Designing an antibody against bacterial ribosomal protein uL24

A glutamate on a target loop, ringed by antibody arginines and aromatic side chains, is the most distinctive residue of this site. The target is uL24, a protein of the bacterial large ribosomal subunit, and the binder is an antibody Fv. All structures and binding effects here are model predictions, and experiments might show otherwise.

Target sequence: MKKIKIKKDDQVLVIAGKDKGKKGNVIRVITSKNQAVVEGVNISTRHIKARPGVSQTGIVKGESPIHISNLLLVDPETGKSGRAYKKKLEDGSKVRMVKSGRR

Starting antibody: VH: QVQLQQPGAELVKPGASVKLSCKASGYTFTDYYMHWVKQRPGRGLEWIGRIYPGDGDTKYNEKFKSKATLTVDKPSSTAYMQLSSLTSEDSAVYYCARRLYSLGYGLDYWGQGTTVTVSS VL: QAVVTQESALTTSPGETVTLTCRSSTGAVGNGYLANWVQEKPDHLFTGLIGGTSKRVPGVPARFSGSLIGNKAALTITGAQTEDEAIYFCALLTNGLWVFGGGTKLTVL

Predicted starting complex, target first:
Amino acid sequence: MKKIKIKKDDQVLVIAGKDKGKKGNVIRVITSKNQAVVEGVNISTRHIKARPGVSQTGIVKGESPIHISNLLLVDPETGKSGRAYKKKLEDGSKVRMVKSGRR
Amino acid sequence: QVQLQQPGAELVKPGASVKLSCKASGYTFTDYYMHWVKQRPGRGLEWIGRIYPGDGDTKYNEKFKSKATLTVDKPSSTAYMQLSSLTSEDSAVYYCARRLYSLGYGLDYWGQGTTVTVSS
Amino acid sequence: QAVVTQESALTTSPGETVTLTCRSSTGAVGNGYLANWVQEKPDHLFTGLIGGTSKRVPGVPARFSGSLIGNKAALTITGAQTEDEAIYFCALLTNGLWVFGGGTKLTVL
């Protein structure tokens, strides 16, 4: 598998599911499950029911992990998403580039 | 080895235009966006816009869309910014700065700046 | 029309750890922004330090690091040096648009 890994602070586009078309920054990566938590994406709501002794009820929201197969990397200068590749710079270091192809 | 060479100063009259240059060396010109930034004393930095030398694609700060025009000459590895209809508010230091056409890094190398003085 | 806010001035001593912060008027920096840090030394000498919020530019000393702290971007200098006395600008990038902060003057005494 030659897929370039998604990293913390990458900007990504959601390409499937209820959040298709959303962009957000990667908050963290869960490498053991091939998942990432993305700001503003896959918001889960939890309803805390009233019970004896419980003084707080209501809806609590937070980002849930999303599988990296649902994500494309975004070039932050253009806002365009695409497949990543590596390029070797003149000092020998390698960097991740995004091939233009999607919005 | 990376250098962005800019002329030190330009003295221009109100209403005229000026074309500022930024000559790049020591790297592959088409691997980087070229950005332009304005600095006035006490007013910090203002982003003007950027151009990608590979295809000439530009993006401007809305404040500068009617003021600045960005171009490149790939054979000479030179970026240009033309400022039109100059007023005293255009008196500033103008920098070019590069950003890798990739994920990461930011504005890593800067020119020394060109001081533009608009005087009657 | 985001306004990017930084401390106007900070003072530290050689060997101390100092943290500069950068916030946006329109929301948390982690929410769609990438933070970038540049250093200005006397006579308009600008050098990039950090891009992509946390990615150190090659050749920048390891004492410089970038991160998010709460809703803000942060530049941390671990073991400040006298040559680190400079003005530090934060620039926030979102959807190809860049907004600079007002800069933080760091004094190292």
């Amino acid at each position: 598998m030659k897929k370039i890994k998604i990293k913390k602070d990458d900007q990504v586009l959601v390409i499937a599911g209820k959040d298709k078309g959303k962009k957000g920054n990667v908050i963290r990566v869960i490498t053991s499950k091939n998942q990432a938590v993305v700001e503003g994406v896959n918001i889960s709501t939890r309803h805390i029911k009233a019970r004896p002794g419980v003084s707080q009820t209501g809806i609590v929201k937070g980002e849930s992990p999303i599988h990296i197969s649902n994500l494309l990397l975004v070039d932050p200068e253009t806002g365009k998403s695409g497949r990543a590749y590596k390029k070797k710079l003149e000092d020998g270091s390698k960097v991740r580039m995004v091939k233009s192809g999607r919005r | 080895q990376v250098q962005l060479q800019q002329p030190g100063a330009e003295l221009v009259k109100p209403g005229a235009s000026v074309k500022l240059s930024c000559k790049a060396s020591g790297y592959t010109f088409t691997d980087y966006y070229m950005h332009w930034v304005k600095q006035r004393p006490g007013r910090g930095l203002e982003w003007i816009g950027r151009i990608y030398p590979g295809d000439g694609d530009t993006k401007y700060n809305e404040k500068f869309k009617s003021k600045a025009t960005l171009t490149v000459d790939k054979p000479s590895s030179t970026a240009y910014m033309q400022l039109s209809s100059l007023t005293s508010e255009d008196s500033a230091v103008y920098y070019c700065a590069r950003r890798l056409y990739s994920l990461g890094y930011g504005l890593d190398y800067w020119g020394q700046g060109t001081t533009v003085t608009v005087s009657s | 029309q985001a306004v990017v806010t930084q401390e106007s001035a900070l003072t530290t001593s050689p060997g101390e750890t100092v943290t500069l912060t950068c916030r946006s008027s329109t929301g948390a920096v982690g929410n769609g922004y990438l933070a970038n840090w540049v250093q200005e030394k006397p006579d308009h000498l600008f050098t990039g330090l950090i891009g992509g919020t946390s990615k150190r530019v090659p050749g920048v000393p390891a004492r410089f690091s970038g991160s998010l702290i709460g809703n803000k971007a942060a530049l941390t200098i671990t073991g400040a040096q006298t040559e680190d006395e400079a003005i530090y600008f934060c620039a926030l990038l979102t959807n190809g648009l860049w907004v600079f902060g007002g800069g933080t003057k760091l004094t190292v005494l």

Heavy and light chain residues carry the prefixes H: and L:, while target residues have none. Numbering runs sequentially along each chain.

At the start, that glutamate, Glu77, forms salt bridges with H:Arg50 and H:Arg99 and hydrogen bonds with H:His35 and L:Trp98. CDR-H3 lies against the target strand carrying Val95 and Met97, and the light chain reaches Asp9 and Pro76. Each round is compared with the baseline, the best design so far.

Round 1. What happens with H:Arg99 to Thr and H:Leu103 to Tyr, both in CDR-H3? Result: computed binding is about level, and the baseline stays. Threonine gives up the Glu77 salt bridge. Tyrosine keeps leucine's contact with Leu73, trades Arg96 and Val98 for Asp10, Val74 and Pro76, and hydrogen bonds to the backbone of Gln11 and Val74. These gains and losses may cancel.

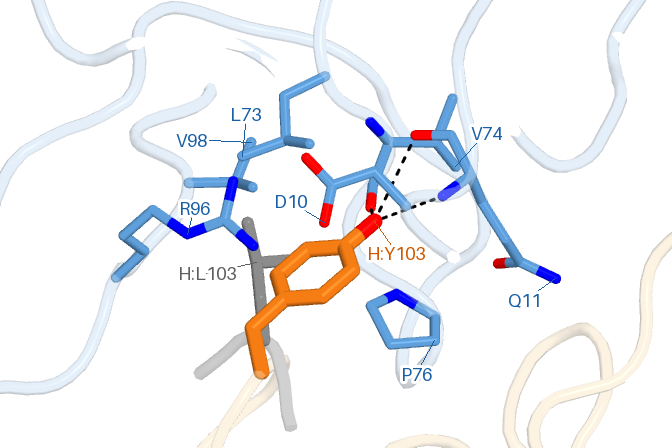
H:Leu103 to Tyr near Leu73, Val74 and Pro76, with the old side chain gray, the new one orange and target residues blue. Each close-up shows one of several predicted models, with close polar atoms joined by dashes; only those that persist from model to model count as bonds in the text.

Round 2. How does the design fare with H:Tyr33 to Phe in CDR-H1, H:Leu103 to Ala, and L:Gly30 to Thr in CDR-L1? Result: it is a poorer predicted binder and is dropped. Phenylalanine lacks the hydroxyl for the bond to Asp75, and alanine has less surface to offer Leu73 and Val98. The glycine had bonded to Asn25 through its backbone. No reliable complex emerges, so the cause stays open.

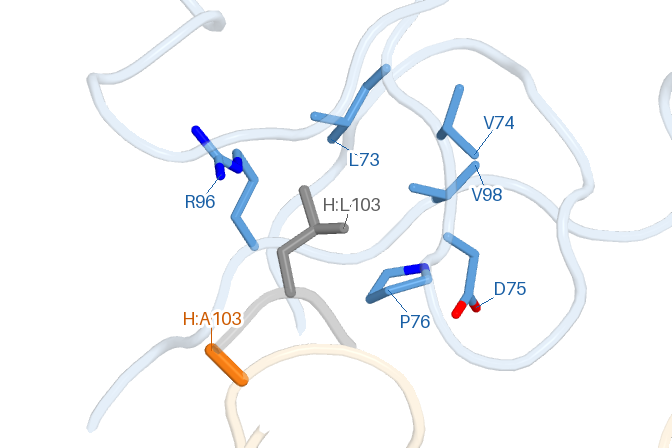
H:Leu103 to Ala near Leu73, Arg96 and Val98.

Round 3. What follows from L:Ser54 to Leu in CDR-L2 and L:Gly96 to Asn in CDR-L3? Result: computed binding goes down sharply, and neither is kept. Serine hydrogen bonded to Asp9, which a leucine side chain cannot do, while glycine made a backbone bond with Pro76. The new placement is too uncertain to blame either mutation.

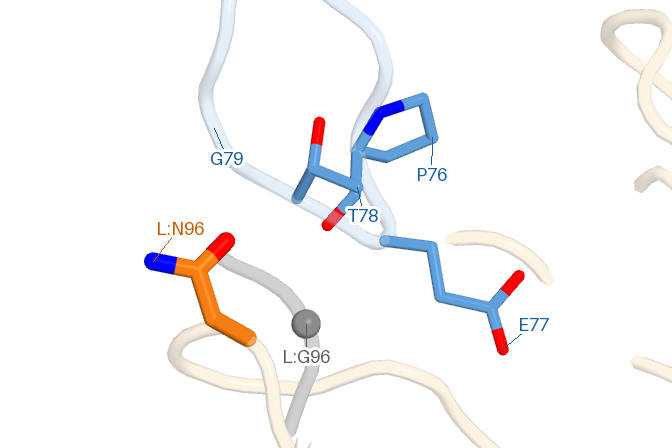
L:Gly96 to Asn beside Pro76, Glu77 and Thr78.

Round 4. What is the effect of L:Leu93 to Tyr in CDR-L3? Result: the calculation disfavors it, so leucine stays. Leucine rested against the nonpolar ring of Pro76. Tyrosine may be too bulky there, though the model settles on no arrangement that could confirm this.

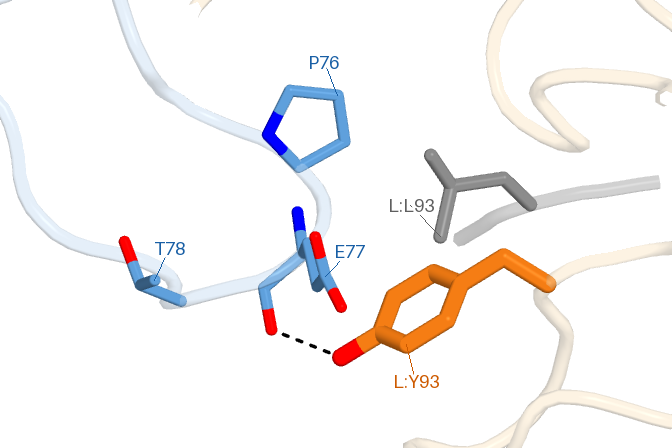
L:Leu93 to Tyr beside Pro76, Glu77 and Thr78.

Round 5. What comes of combining H:Tyr101 to Asn in CDR-H3, L:Gly30 to Thr and L:Gly96 to Arg? Result: computed binding goes up, and this becomes the baseline. Asparagine mostly gives up tyrosine's contact with Met97. Threonine meets Asp9, where glycine had bonded to Asn25. Arginine replaces the backbone bond to Pro76 by lying along Glu77 and Thr78, despite the like charge of nearby Lys23.

The antibody also shifts: H:Leu100 reaches Lys87, H:Leu103 reaches Pro76 and H:Tyr105 reaches Leu89, while H:Asp31 loses its Lys87 salt bridge. The new fit may explain the gain, but no single mutation can be credited.

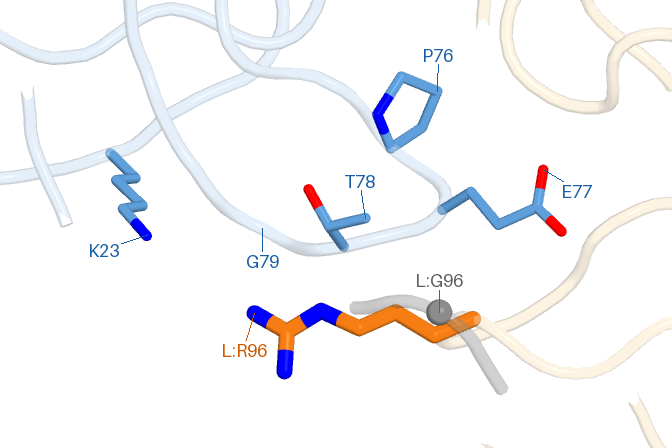
L:Gly96 to Arg near Lys23, Pro76, Glu77 and Thr78.

Round 6. How does L:Leu34 to Lys in CDR-L1 affect the design? Result: the predicted effect is negative, and the baseline holds. Leucine sat against Pro76, which lysine only grazes, and the backbone bond from L:Asn31 to Asp9 disappears. A nonpolar side chain probably suits the proline better than a flexible, charged one.

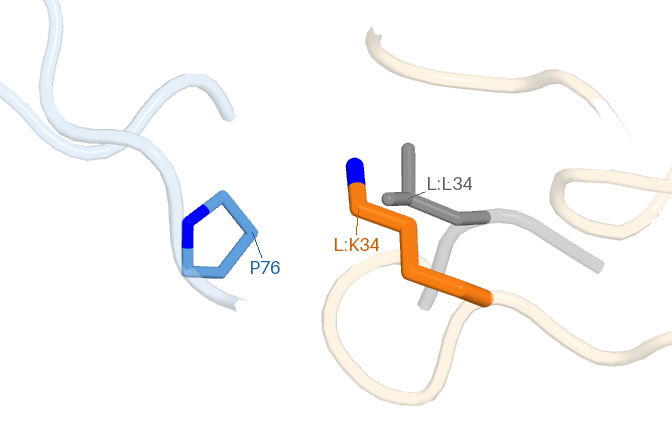
L:Leu34 to Lys beside Pro76.

Round 7. What does H:Arg50 to Phe in CDR-H2 do? Result: the antibody is less likely to bind, by the model, so arginine is retained. Phenylalanine touches Glu77 and Thr78 but cannot replace the Glu77 salt bridge. New bridges elsewhere, to Lys80 and Lys87, apparently do not make up for it.

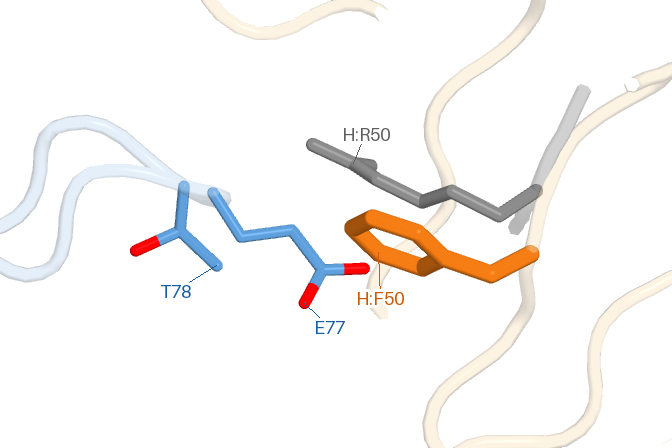
H:Arg50 to Phe beside Glu77 and Thr78.

Round 8. What happens with H:Leu100 to Glu in CDR-H3? Result: the calculation strongly disfavors it, and it is discarded. Leucine lay against Lys87 and Met97, whereas glutamate meets Leu89 and forms no salt bridge with the lysine. Light chain hydrogen bonds to Asp9 and Ser93 are also lost. A charge is probably costly on this largely nonpolar patch.

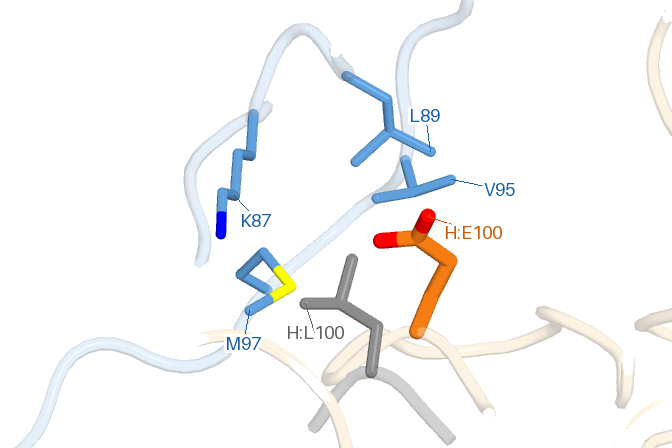
H:Leu100 to Glu among Lys87, Leu89, Val95 and Met97.

Round 9. What about H:Leu100 to Ile? Result: computed binding goes down, and leucine remains. Isoleucine keeps Met97 but exchanges Lys87 for Leu89, and the same light chain bonds disappear. Since the residues are isomers, shape seems to matter as well as hydrophobicity. Branching next to the backbone may change how the antibody sits.

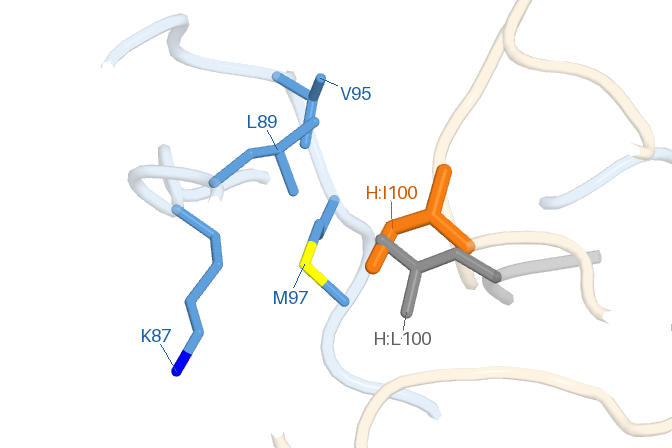
H:Leu100 to Ile among Lys87, Leu89, Val95 and Met97.

Round 10. How do H:Tyr33 to Asn and H:His35 to Tyr act together in CDR-H1? Result: the pair makes a better predicted binder and becomes the baseline. H:Tyr33 had bonded to Asp75 and touched Glu77 and Thr78, while asparagine merely brushes Glu77. At H:35, histidine's faint contact in the previous baseline gives way to a tyrosine that leans on Glu77 and hydrogen bonds to it. Removing one ring may let the neighboring side chain reach the glutamate, though this round cannot separate the mutations.

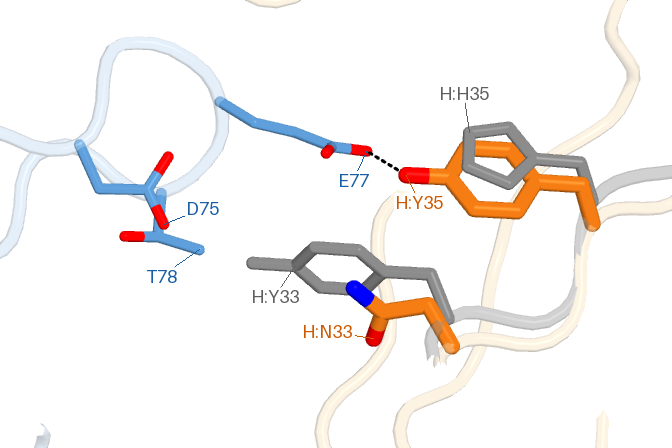
H:Tyr33 to Asn and H:His35 to Tyr near Asp75, Glu77 and Thr78.

Round 11. What follows from H:Leu100 to Val with L:Lys55 to Asn in CDR-L2? Result: the predicted effect is strongly negative, and both are dropped. Valine meets Leu89 and Val95 instead of Lys87 and Met97. Lysine had bonded to Ser93 and touched Val95, but the shorter asparagine finds no lasting partner. Contacts with Asp9 are lost too. Either mutation could be responsible, although valine shares isoleucine's branching.

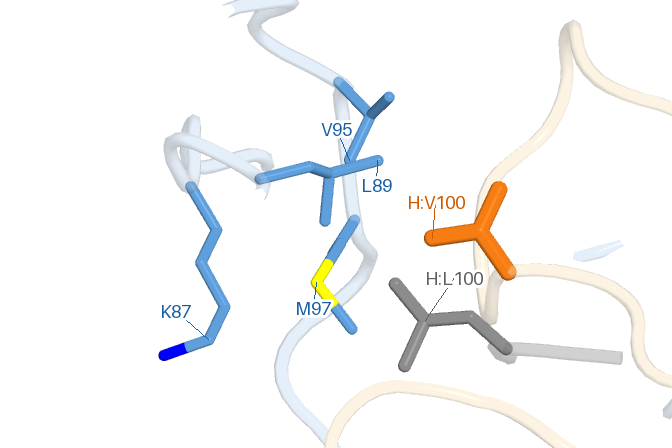
H:Leu100 to Val among Lys87, Leu89, Val95 and Met97.

Round 12. What is the effect of H:Tyr105 to Glu in CDR-H3? Result: this is a poorer predicted binder, and the baseline stands. Tyrosine touched Leu89 and Val95, and glutamate keeps only Val95. H:Leu100 also leaves Lys87. A plausible cost is the negative charge placed against a nonpolar surface.

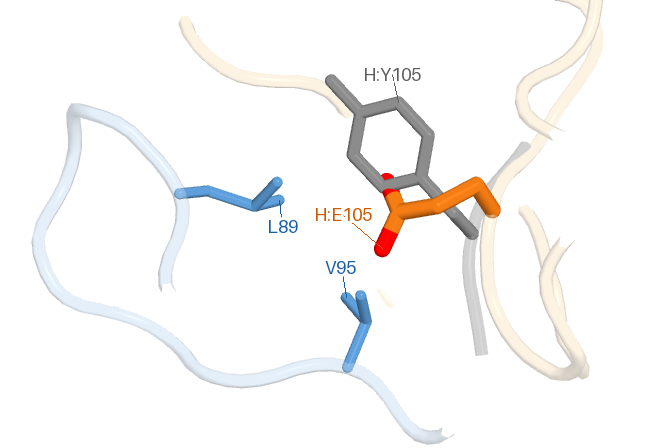
H:Tyr105 to Glu beside Leu89 and Val95.

Round 13. What happens with H:Tyr35 to His, restoring the starting residue? Result: computed binding is essentially unchanged, and tyrosine stays. Histidine also hydrogen bonds to Glu77, now joined by H:Asn33, while the H:Arg50 salt bridge is lost. Either ring seems able to serve, which suggests that the gain in round 10 owes more to H:Asn33.

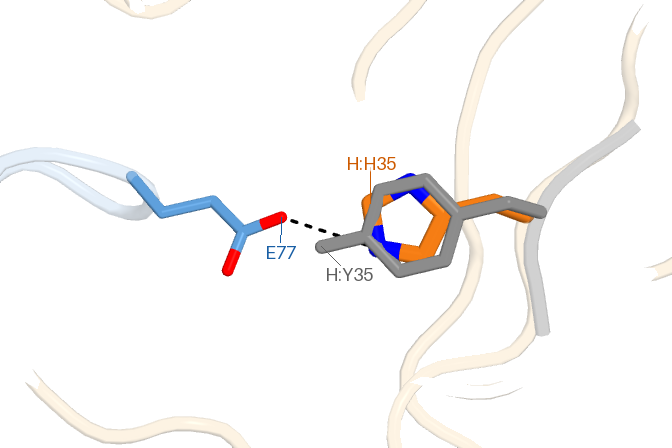
H:Tyr35 to His beside Glu77.

Round 14. How does the design respond to L:Gly32 to Pro in CDR-L1? Result: by the model it is less likely to bind, so glycine is kept. Proline presses against Asp9, which glycine hardly reached, but L:Thr30 loses its contact and L:Asn31 its backbone bond with that aspartate. The rigid ring may prevent the loop shape those interactions need.

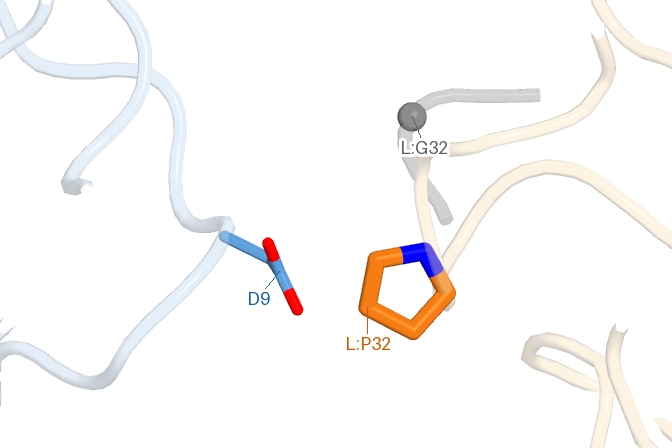
L:Gly32 to Pro beside Asp9, with the old binder laid onto the new pose.

Round 15. What does H:Tyr105 to Ser do? Result: the calculation favors it, and it becomes the baseline. Serine gives up Leu89 and only skims Val95. Elsewhere, H:Asn101 gains a hydrogen bond to Asp75 and L:Arg96 reaches Gly79, while H:Ser102 loses a bond to the target's Arg96 backbone. The contacts do not fully explain the gain, but a small, neutral residue may let CDR-H3 settle. Glutamate's trouble in round 12 was therefore probably its charge rather than the missing ring.

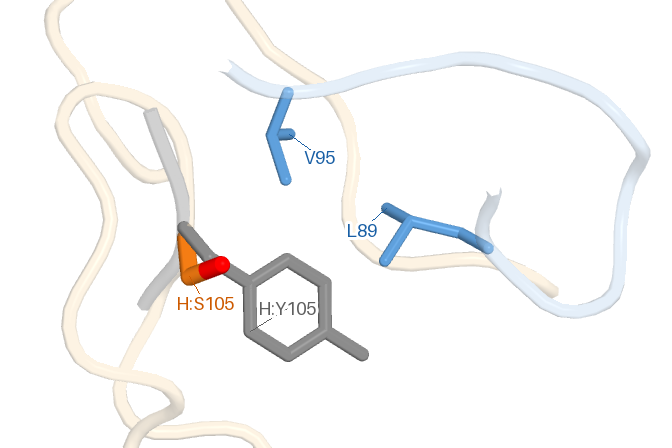
H:Tyr105 to Ser beside Leu89 and Val95.

Round 16. What comes of L:Leu93 to Val with L:Arg96 to Gln? Result: computed binding falls steeply, and neither is carried forward. Valine keeps Glu77 but loses Pro76. Glutamine removes the like charge near Lys23, yet of arginine's contacts with Glu77, Thr78 and Gly79 it retains only Thr78. The antibody shifts, and H:Tyr35 and H:Arg50 lose their bonds to Glu77. Together, the longer side chains seem to hold this target loop in place.

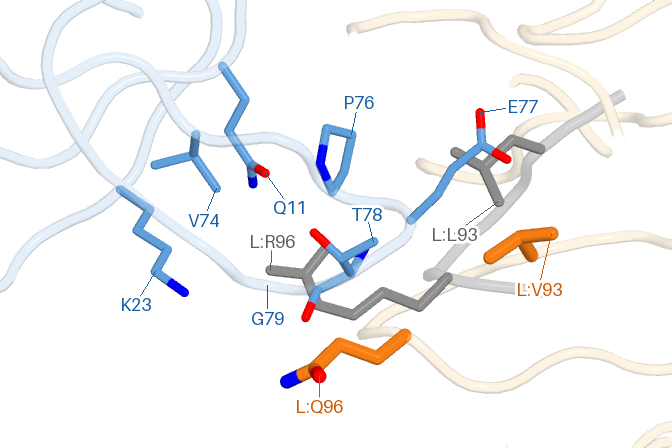
L:Arg96 to Gln and L:Leu93 to Val near Lys23, Pro76, Glu77 and Thr78.

Round 17. What happens with H:Leu100 to Pro and H:Ser102 to Gln in CDR-H3, plus L:Leu93 to Asp? Result: the design is a far poorer predicted binder, and the baseline is unchanged. The original residues touched Lys87 and Met97, Val95 and Met97, and Pro76 and Glu77, respectively. Proline could distort the loop, glutamine could crowd the strand, and aspartate could repel Glu77. Without a dependable modelled complex, these remain guesses.

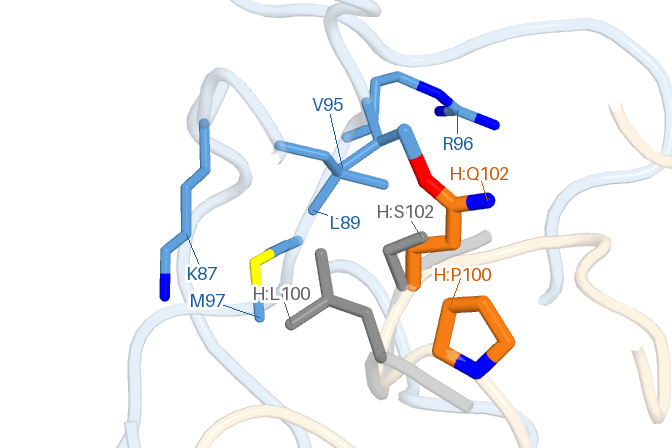
H:Ser102 to Gln and H:Leu100 to Pro near Lys87, Val95 and Met97.

The best design comes from round 15 and is a far better predicted binder than the start, with a confidently modelled interface. It carries H:Tyr33 to Asn, H:His35 to Tyr, H:Tyr101 to Asn, H:Tyr105 to Ser, L:Gly30 to Thr and L:Gly96 to Arg.

Final antibody: VH: QVQLQQPGAELVKPGASVKLSCKASGYTFTDYNMYWVKQRPGRGLEWIGRIYPGDGDTKYNEKFKSKATLTVDKPSSTAYMQLSSLTSEDSAVYYCARRLNSLGSGLDYWGQGTTVTVSS VL: QAVVTQESALTTSPGETVTLTCRSSTGAVTNGYLANWVQEKPDHLFTGLIGGTSKRVPGVPARFSGSLIGNKAALTITGAQTEDEAIYFCALLTNRLWVFGGGTKLTVL

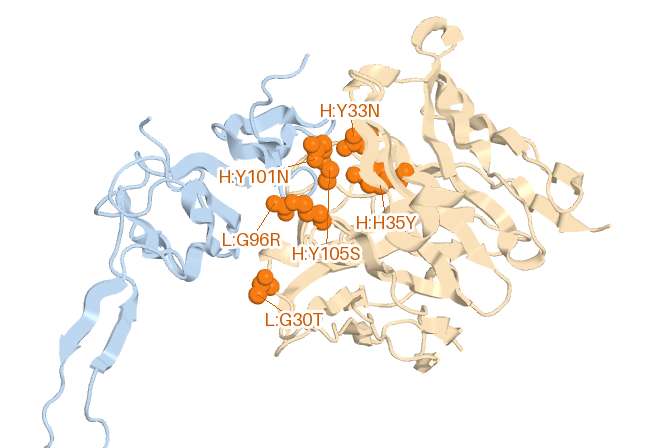
The whole final complex, with the target pale blue, the binder pale orange and side chains that differ from the start as orange spheres.

The predictions favor surrounding Glu77 with positive charges and hydrogen bond donors: H:Arg50, H:Arg99, L:Trp98, and tyrosine or histidine at H:35 beside H:Asn33. Pro76 suits nonpolar partners, with leucine preferred at L:34 and L:93, while L:Arg96 lies along the rest of that loop.

On the strands, the model favors leucine at H:100 against Lys87 and Met97, and a small, neutral residue at H:105. H:Leu103 covers Leu73 and Pro76, and H:Asn101 bonds to Asp75. At the edges, L:Thr30 and L:Asn31 hold Asp9, L:Lys55 bonds to Ser93, and H:Asp55 and H:Asp57 pair with Arg102, though those aspartates are untested.

The calculations advise against acidic residues at H:100 or H:105, branching next to the backbone at H:100, lysine at L:34, tyrosine at L:93, proline at L:32, and exchanging the charge of H:Arg50 for a nonpolar ring.